Biochemist: A phenylalanine in a loop of the Cu/Ag efflux protein CusF, from Gammaproteobacteria, stands out at the site facing our nanobody.

The target sequence is MKNTFVRFAAVAALSLAAITAQATVNTYQAHGSVVAVNAADQTITVKQDAVSELGWPARTFTYKANGSNVLNGIEAGQTVDVKFTSSNTFNANAHFVTPVSQ

The starting nanobody is QVQLVESGGGLVQAGDSLRLSCAASGRPISSYDMGWFRQALGKEREFVAVIDYFSGSTYYTDSVKGRFTISRDNAKNTVYLQMNSLKPEDTAVYYCARLREDAGYGDDWTSYVDYWGQGTQVTVSS

Co-folded model of the target and the binder:
Amino acid sequence: MKNTFVRFAAVAALSLAAITAQATVNTYQAHGSVVAVNAADQTITVKQDAVSELGWPARTFTYKANGSNVLNGIEAGQTVDVKFTSSNTFNANAHFVTPVSQ
Amino acid sequence: QVQLVESGGGLVQAGDSLRLSCAASGRPISSYDMGWFRQALGKEREFVAVIDYFSGSTYYTDSVKGRFTISRDNAKNTVYLQMNSLKPEDTAVYYCARLREDAGYGDDWTSYVDYWGQGTQVTVSS
């Protein structure tokens, strides 16, 4: 008796469930002096040390604040730590700006 | 004093390639982000491409991604724009630009330019 084939038709219903890849949000830190705060634009310009994790040299850089309260109490002339995210060398969002002791 | 002089423009047909050059004089470009902008007749000057001074990272406006490549040669004090698969909508005067030291934010790229080149015309016929 030849060949009885058992056909397992596994219909994988590929629901395209979006795999929510748990993206690791890389937050970086810069240290520097505040050159300017622009409340209308929600930006902060910092003359900062290198950010070695990103290969950034020491430079003056302008961050977009990621929220209206990020820049509260921050003034030009202060020394700060900036916690930020960035997708390229030209744009970064500051999530926290923390004055450091004078 | 810094001067930026573009060259390499001309009249070409759709699908052709052109390479623009931007020669800088007066000061080295090695510590500055450099960019290309363009202005079509009757339109505002718009951002095309930028290259940083320290890593060679680039950013492009969406309409040119995959077709245009910005590069730099700091030893020759020169910036390039390789334009492939040209389309009639690429017709414009192309400007080289040096960006301010504090550039690094936003889509308002023209506000970060401290020196503009003289411009070179690129015309793409169908």
């Amino acid at each position: 008796m030849k060949n009885t084939f058992v056909r397992f038709a596994a219909v994988a219903a590929l629901s395209l469930a979006a795999i929510t890849a748990q993206a690791t949000v890389n937050t970086y830190q810069a240290h520097g002096s505040v050159v300017a705060v622009n409340a209308a634009d929600q930006t902060i310009t910092v003359k900062q040390d290198a950010v070695s994790e990103l290969g950034w040299p020491a430079r003056t850089f302008t961050y977009k604040a990621n929220g209206s309260n990020v820049l509260n109490g921050i003034e030009a002339g202060q020394t700060v730590d900036v916690k930020f995210t960035s997708s390229n060398t030209f744009n970064a969002n500051a999530h926290f700006v923390t004055p450091v002791s004078q | 004093q810094v001067q930026l002089v573009e060259s390499g423009g001309g009249l070409v047909q759709a699908g052709d390639s052109l390479r623009l050059s931007c020669a800088a004089s007066g000061r080295p470009i090695s510590s500055y982000d450099m960019g290309w902008f363009r202005q079509a007749l009757g339109k505002e000057r718009e951002f095309v491409a930028v290259i940083d001074y320290f890593s060679g990272s680039t950013y492009y406006t969406d309409s040119v991604k995959g077709r245009f490549t910005i590069s730099r040669d700091n030893a020759k004090n020169t910036v390039y724009l390789q334009m492939n698969s040209l389309k009639p909508e690429d017709t414009a005067v192309y400007y080289c630009a040096r960006l301010r030291e504090d550039a690094g934010y936003g889509d308002d790229w023209t506000s970060y330019v401290d020196y503009w080149g003289q411009g070179t015309q690129v015309t793409v016929s169908s």

Numbering runs sequentially along each chain, without an antibody scheme. How do they meet?

Structural biologist: Every structure and binding change here is a computational prediction, not an observation. That phenylalanine, the target's F90, lies against the nanobody's V50, D52, Y59 and W109. CDR2 also reaches the target's loop around P57, while CDR3 meets the strand carrying T60 and T62.

Biochemist: Take F54->L in CDR2, where the phenylalanine rests against the target's W56, P57, R59 and T89. Which binds more tightly, mutant or parent sequence?

Structural biologist: The parent, by prediction. The mutant has no reliable pose, but leucine probably cannot cover this patch as a flat ring does.

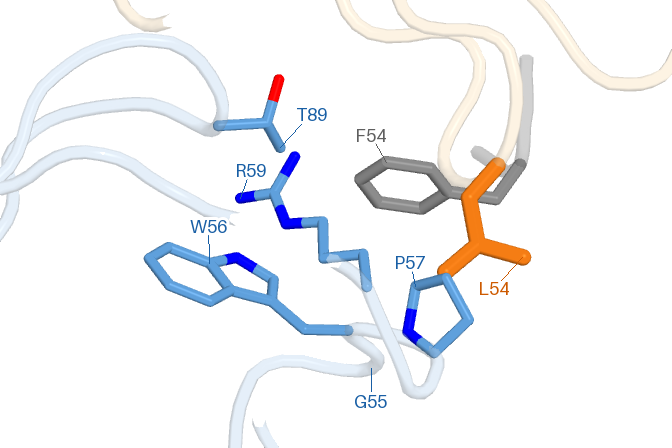
F54->L overlaid on the parent's pose near target W56, P57, R59 and T89, with the old side chain gray, the new one orange and target residues blue. Only one of the repeated predictions is pictured each time, with dashes for its possible hydrogen bonds; the text counts only contacts that most of the models share.

Biochemist: D33 in CDR1 only grazes the target's F90. Is the binder improved by D33->W?

Structural biologist: It appears not; predicted binding worsens. No dependable placement emerges, and the indole may be too bulky here.

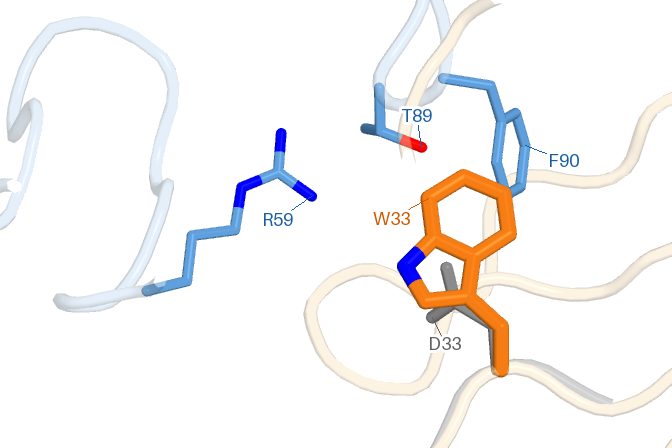
D33->W overlaid on the parent's pose near target R59, T89 and F90.

Biochemist: In CDR3, G106 makes a backbone hydrogen bond to the target's N91. If G106->R were the only difference, would binding remain the same?

Structural biologist: No, it is predicted to increase greatly, so this becomes the parent sequence. Arginine lies against the target's K64. The nanobody's D102 loses its backbone bond to T62, but A103 forms backbone-to-backbone hydrogen bonds with the target's T60 and T62, and G104 with F90. The gain probably owes much to this reseating of CDR3.

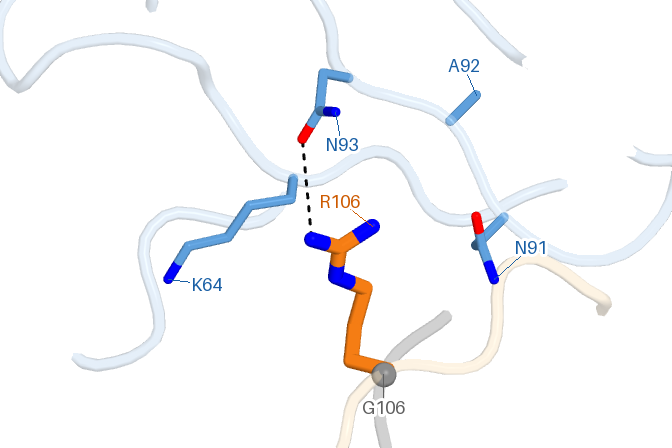
G106->R with target K64, N91, A92 and N93.

Biochemist: S55 in CDR2 brushes the target's T89. Which binds more tightly, S55->V or the new parent?

Structural biologist: The parent is predicted to. Valine meets the target's G55 and the nanobody's S57 settles against T89, but G104 loses its bond to F90. The added packing apparently doesn't repay that disturbance.

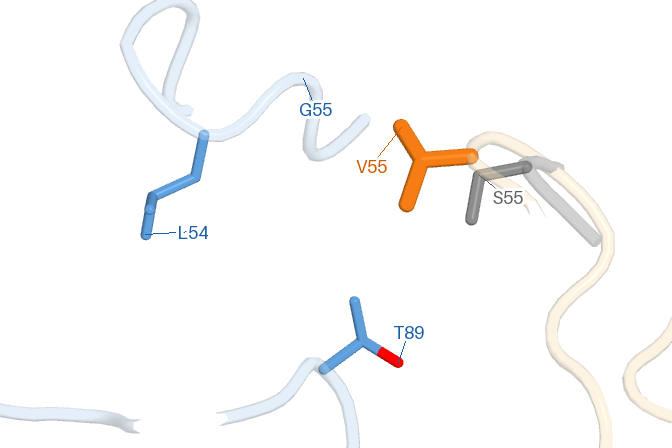
S55->V with target L54, G55 and T89.

Biochemist: Our R106 rests on the target's K64. Does R106->D improve the binder?

Structural biologist: It appears not; predicted binding falls sharply, with no trustworthy pose. An acid near lysine sounds attractive, but arginine's reach may matter more than charge pairing.

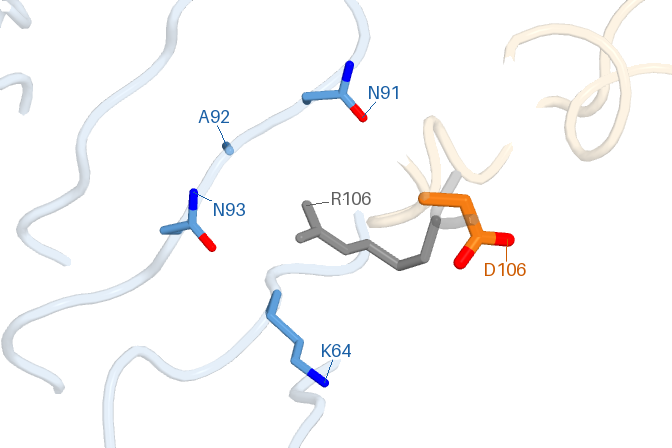
R106->D with target K64, N91, A92 and N93.

Biochemist: Y105 in CDR3 lies against the target's F90, and their backbones are hydrogen-bonded. Would Y105->P leave binding the same?

Structural biologist: No, it is expected to decrease. Proline touches the target's T62 instead, and our R106 gains a backbone bond to N91, but neither position 104 nor 105 still bonds to F90. Proline lacks an amide hydrogen and restricts the backbone, which probably spoils that pairing.

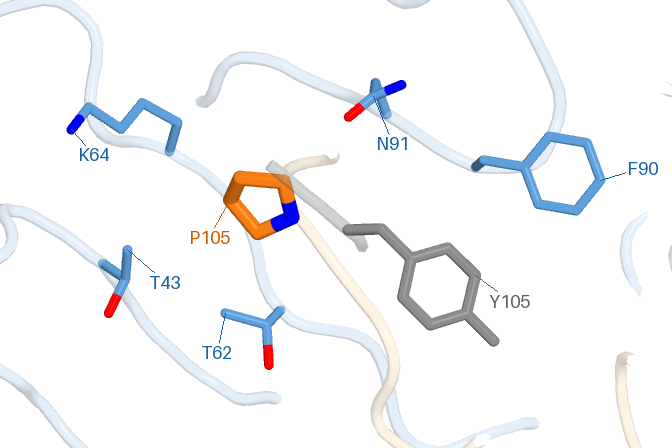
Y105->P with target T62, K64, F90 and N91.

Biochemist: Y53 in CDR2 now only skims the target's P57, A58 and R59. Which binds more tightly, Y53->Q or the parent?

Structural biologist: The parent, by a wide predicted margin. The mutant cannot be placed with confidence, and such light contacts don't explain so large a loss.

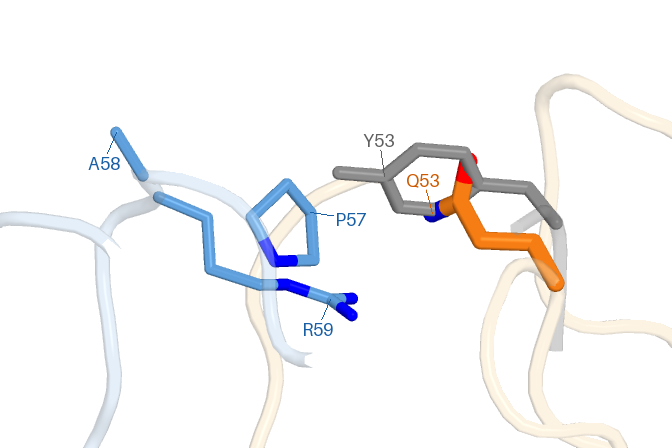
Y53->Q with target P57, A58 and R59.

Biochemist: S57 in CDR2 lightly touches the target's T89 and F90. Is S57->N an improvement?

Structural biologist: It appears not; modelled binding weakens. Asparagine presses on T89, our Y105 meets N91, and D102 regains its backbone bond to T62. However, A103 loses its bond to the target's T60 and G104 its bond to F90, so a larger residue here may unsettle CDR3.

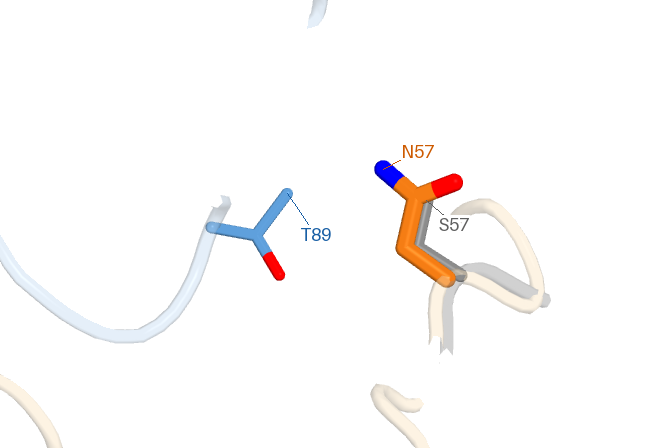
S57->N with target T89.

Biochemist: D52 in CDR2 hydrogen-bonds to the target's T89 and lies against F90. With D52->N alone, would binding stay the same?

Structural biologist: No, it is predicted to drop steeply, and the pose becomes uncertain. Asparagine keeps the size but loses the charge and swaps an acceptor for a donor, suggesting that the carboxylate itself matters.

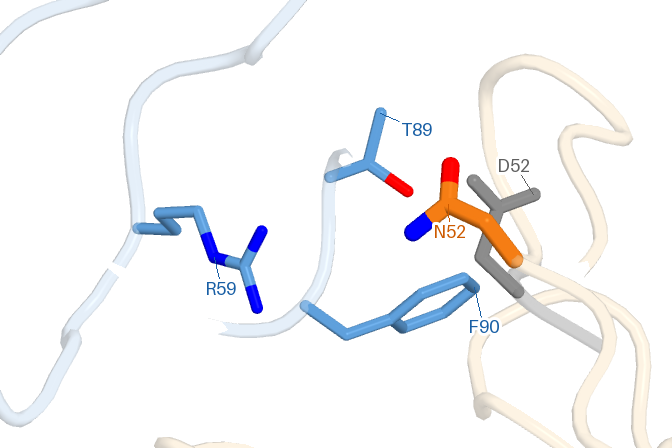
D52->N with target R59, T89 and F90.

Biochemist: Our Y59, in CDR2, sits against the target's F90. Which binds more tightly, Y59->Q or the parent?

Structural biologist: The prediction favors the parent. Glutamine still reaches F90, but our A103 and G104 lose their backbone bonds to the target. A polar amide is probably a poorer partner for that ring.

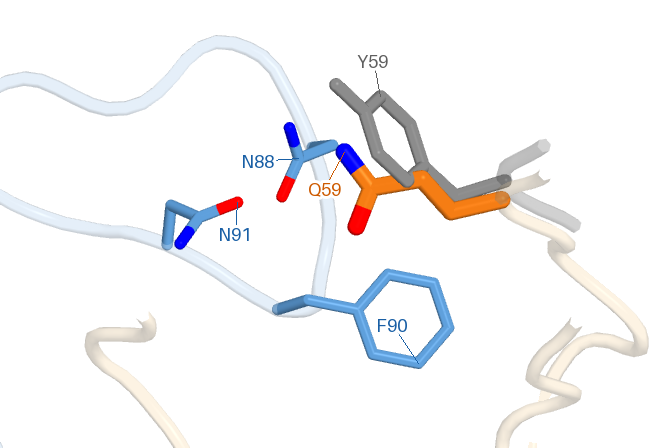
Y59->Q with target N88, F90 and N91.

Biochemist: Back to our D33, at the fringe of the target's F90. Does D33->F improve things?

Structural biologist: It appears not; predicted binding is much weaker. The new ring and our S57 both contact F90, and D102 recovers its backbone bond to T62, but A103 and G104 lose their backbone pairing. As with tryptophan, bulk here may crowd the interface.

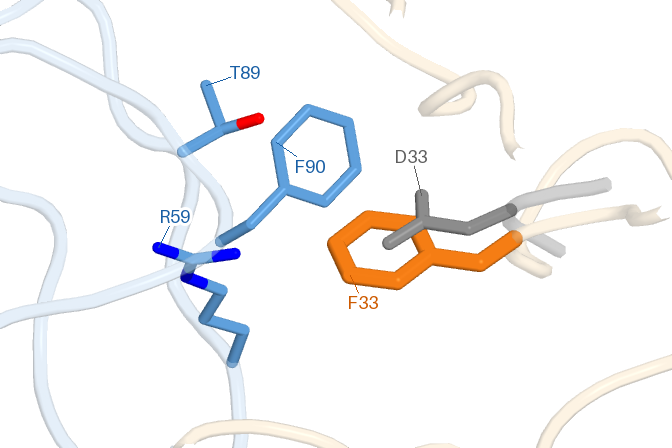
D33->F with target R59, T89 and F90.

Biochemist: Would binding be unchanged with S57->F, replacing our serine that grazes the target's T89 and F90?

Structural biologist: No, the computed binding decreases. The ring lies against the target's N88 and F90, yet our G104 again loses its bond to F90. Extra contact seems to come at CDR3's expense.

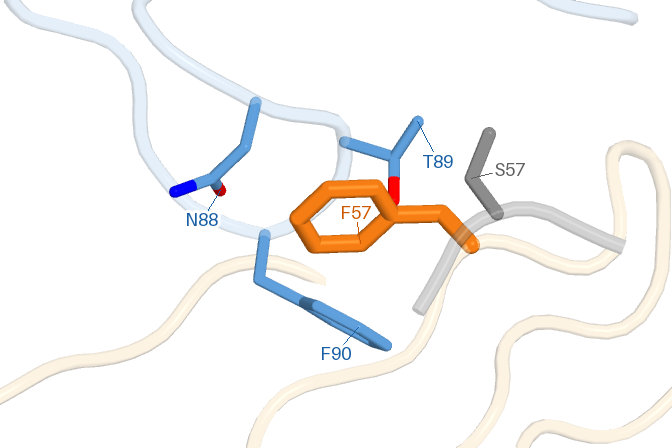
S57->F with target N88, T89 and F90.

Biochemist: And S57->R, at that same light contact with T89 and F90? Does mutant or parent bind more tightly?

Structural biologist: The parent is predicted to, by far, and the mutant finds no convincing pose. Amide, aromatic and basic replacements all lose, which suggests this position needs to stay small.

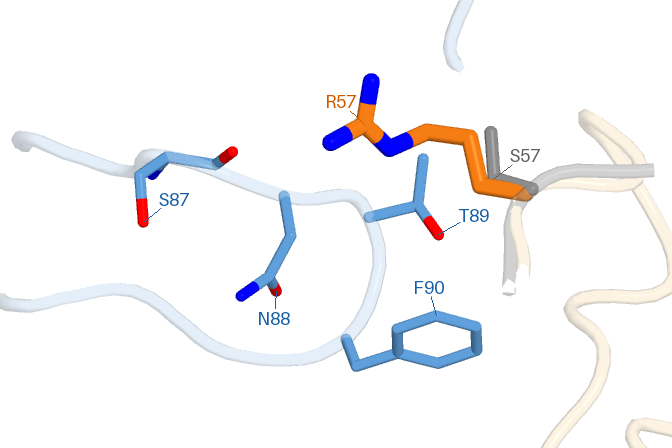
S57->R overlaid on the parent's pose near target N88, T89 and F90.

Biochemist: Is the binder improved by Y59->R, replacing our tyrosine against the target's F90?

Structural biologist: It appears not; predicted binding worsens greatly. The placement is unreliable, but together with glutamine, this suggests that strongly polar side chains suit this spot badly.

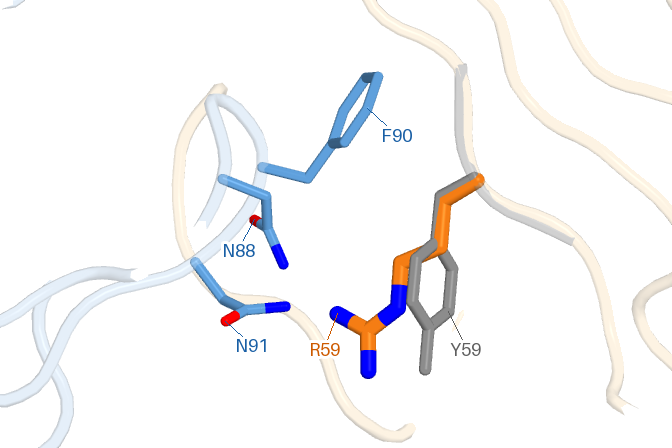
Y59->R overlaid on the parent's pose near target N88, F90 and N91.

Biochemist: F54->Y adds a hydroxyl to our ring that contacts the target's W56, P57, R59 and T89. Would binding remain the same?

Structural biologist: No, a large decrease is predicted. Tyrosine keeps the packing on W56, P57 and R59 and hydrogen-bonds to R59 and T89, while our D52 presses closer to T89. But G104 loses its bond to F90. Accommodating the hydroxyl may shift the interface; given leucine's result too, phenylalanine seems a close fit.

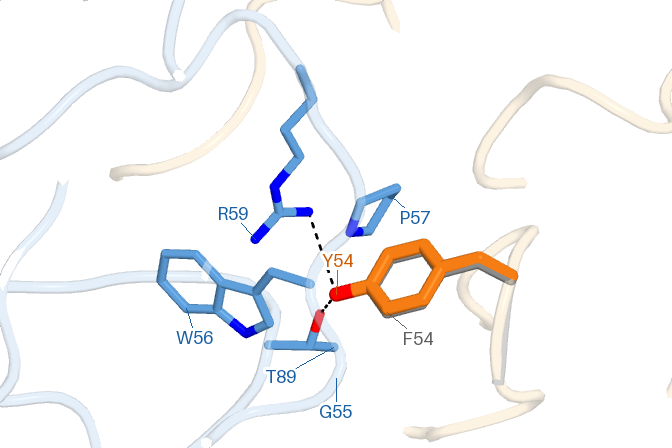
F54->Y with target W56, P57, R59 and T89.

Biochemist: Consider Y59->L, again at our tyrosine beside the target's F90. Which binds more tightly?

Structural biologist: The mutant, by prediction, and it becomes the parent sequence. Leucine also rests on F90, with no contact changes elsewhere. A compact, nonpolar side chain plausibly suits the ring better than tyrosine, glutamine or arginine.

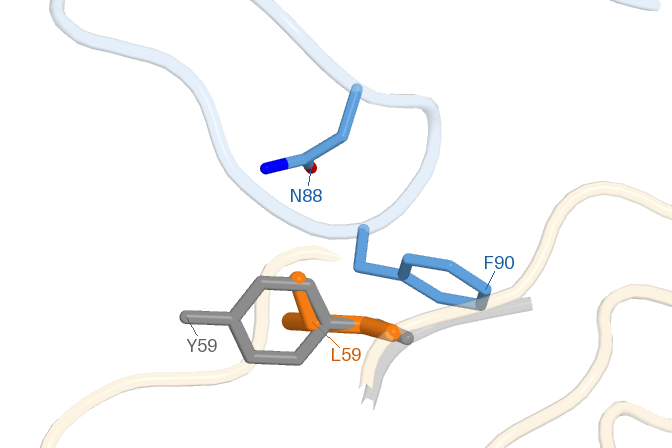
Y59->L with target N88 and F90.

Biochemist: With that leucine in place, our R106 still lies against the target's K64. Does R106->D improve this parent?

Structural biologist: It appears not; predicted binding again falls heavily, without a credible pose. Aspartate, like the original glycine, probably cannot supply arginine's long-reaching contact.

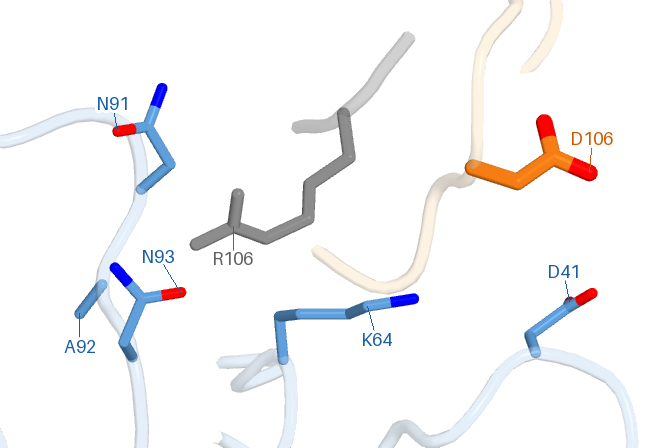
R106->D overlaid on the parent's pose near target K64, N91, A92 and N93.

Biochemist: Our Y53 makes only glancing contact with the target's P57 and A58. Would Y53->G leave binding the same?

Structural biologist: No, it is expected to decrease greatly, and the pose is in doubt. Since glutamine also loses, the ring may support CDR2's shape, though the contacts don't establish that.

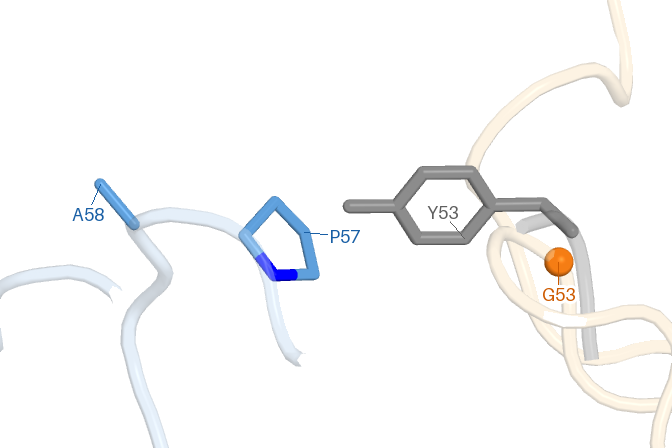
Y53->G with target P57 and A58.

Biochemist: D102 in CDR3 rests against the target's T60. Which binds more tightly, D102->E or the parent?

Structural biologist: The mutant is predicted to, so the substitution is kept. Glutamate contacts the same T60. Its extra methylene may let it lie more comfortably along the strand, but the contacts offer no clear explanation.

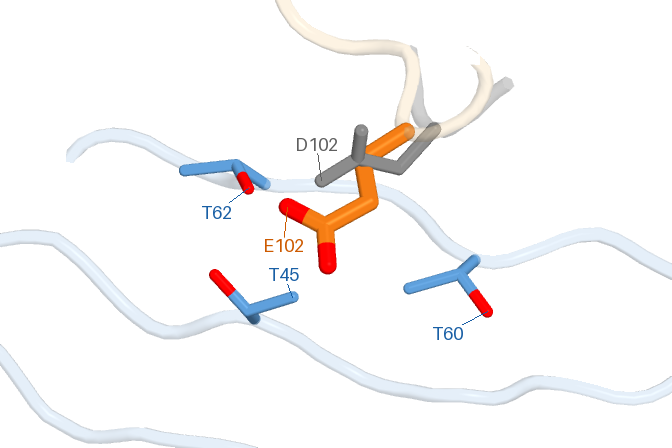
D102->E with target T45, T60 and T62.

Biochemist: Which design comes out best overall?

Structural biologist: The one carrying Y59->L/D102->E/G106->R, predicted to bind far better than the start, with a confidently modelled interface.

Its sequence is QVQLVESGGGLVQAGDSLRLSCAASGRPISSYDMGWFRQALGKEREFVAVIDYFSGSTLYTDSVKGRFTISRDNAKNTVYLQMNSLKPEDTAVYYCARLREEAGYRDDWTSYVDYWGQGTQVTVSS

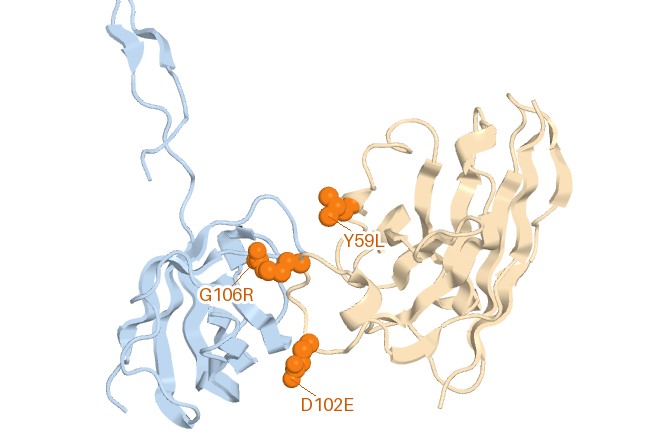
The final complex, with the target pale blue, the nanobody pale orange and the side chains of Y59->L/D102->E/G106->R as orange spheres.

Biochemist: So what does this target want from a binder?

Structural biologist: The predictions favor surrounding the target's F90 with the nanobody's V50, D52, Y105 and a compact hydrophobe, leucine, at 59. In CDR2 they favor aspartate at 52 for the hydrogen bond to T89, tyrosine at 53 beside P57, and phenylalanine at 54 against the target's W56, P57, R59 and T89.

In CDR3 they favor backbone pairing, A103 with the target's T60 and T62, and G104 and Y105 with F90. On either side, glutamate at 102 lies on T60, and arginine at 106 lies along K64 and hydrogen-bonds to the backbone of A92.

They disfavor, in the binder, aromatics at 33, larger residues at 55 and 57, glutamine or arginine at 59, proline at 105 and aspartate at 106. Even the conservative D52->N and F54->Y carry large predicted costs. Above all, they argue against gaining a local contact while losing CDR3's backbone bonds to the target.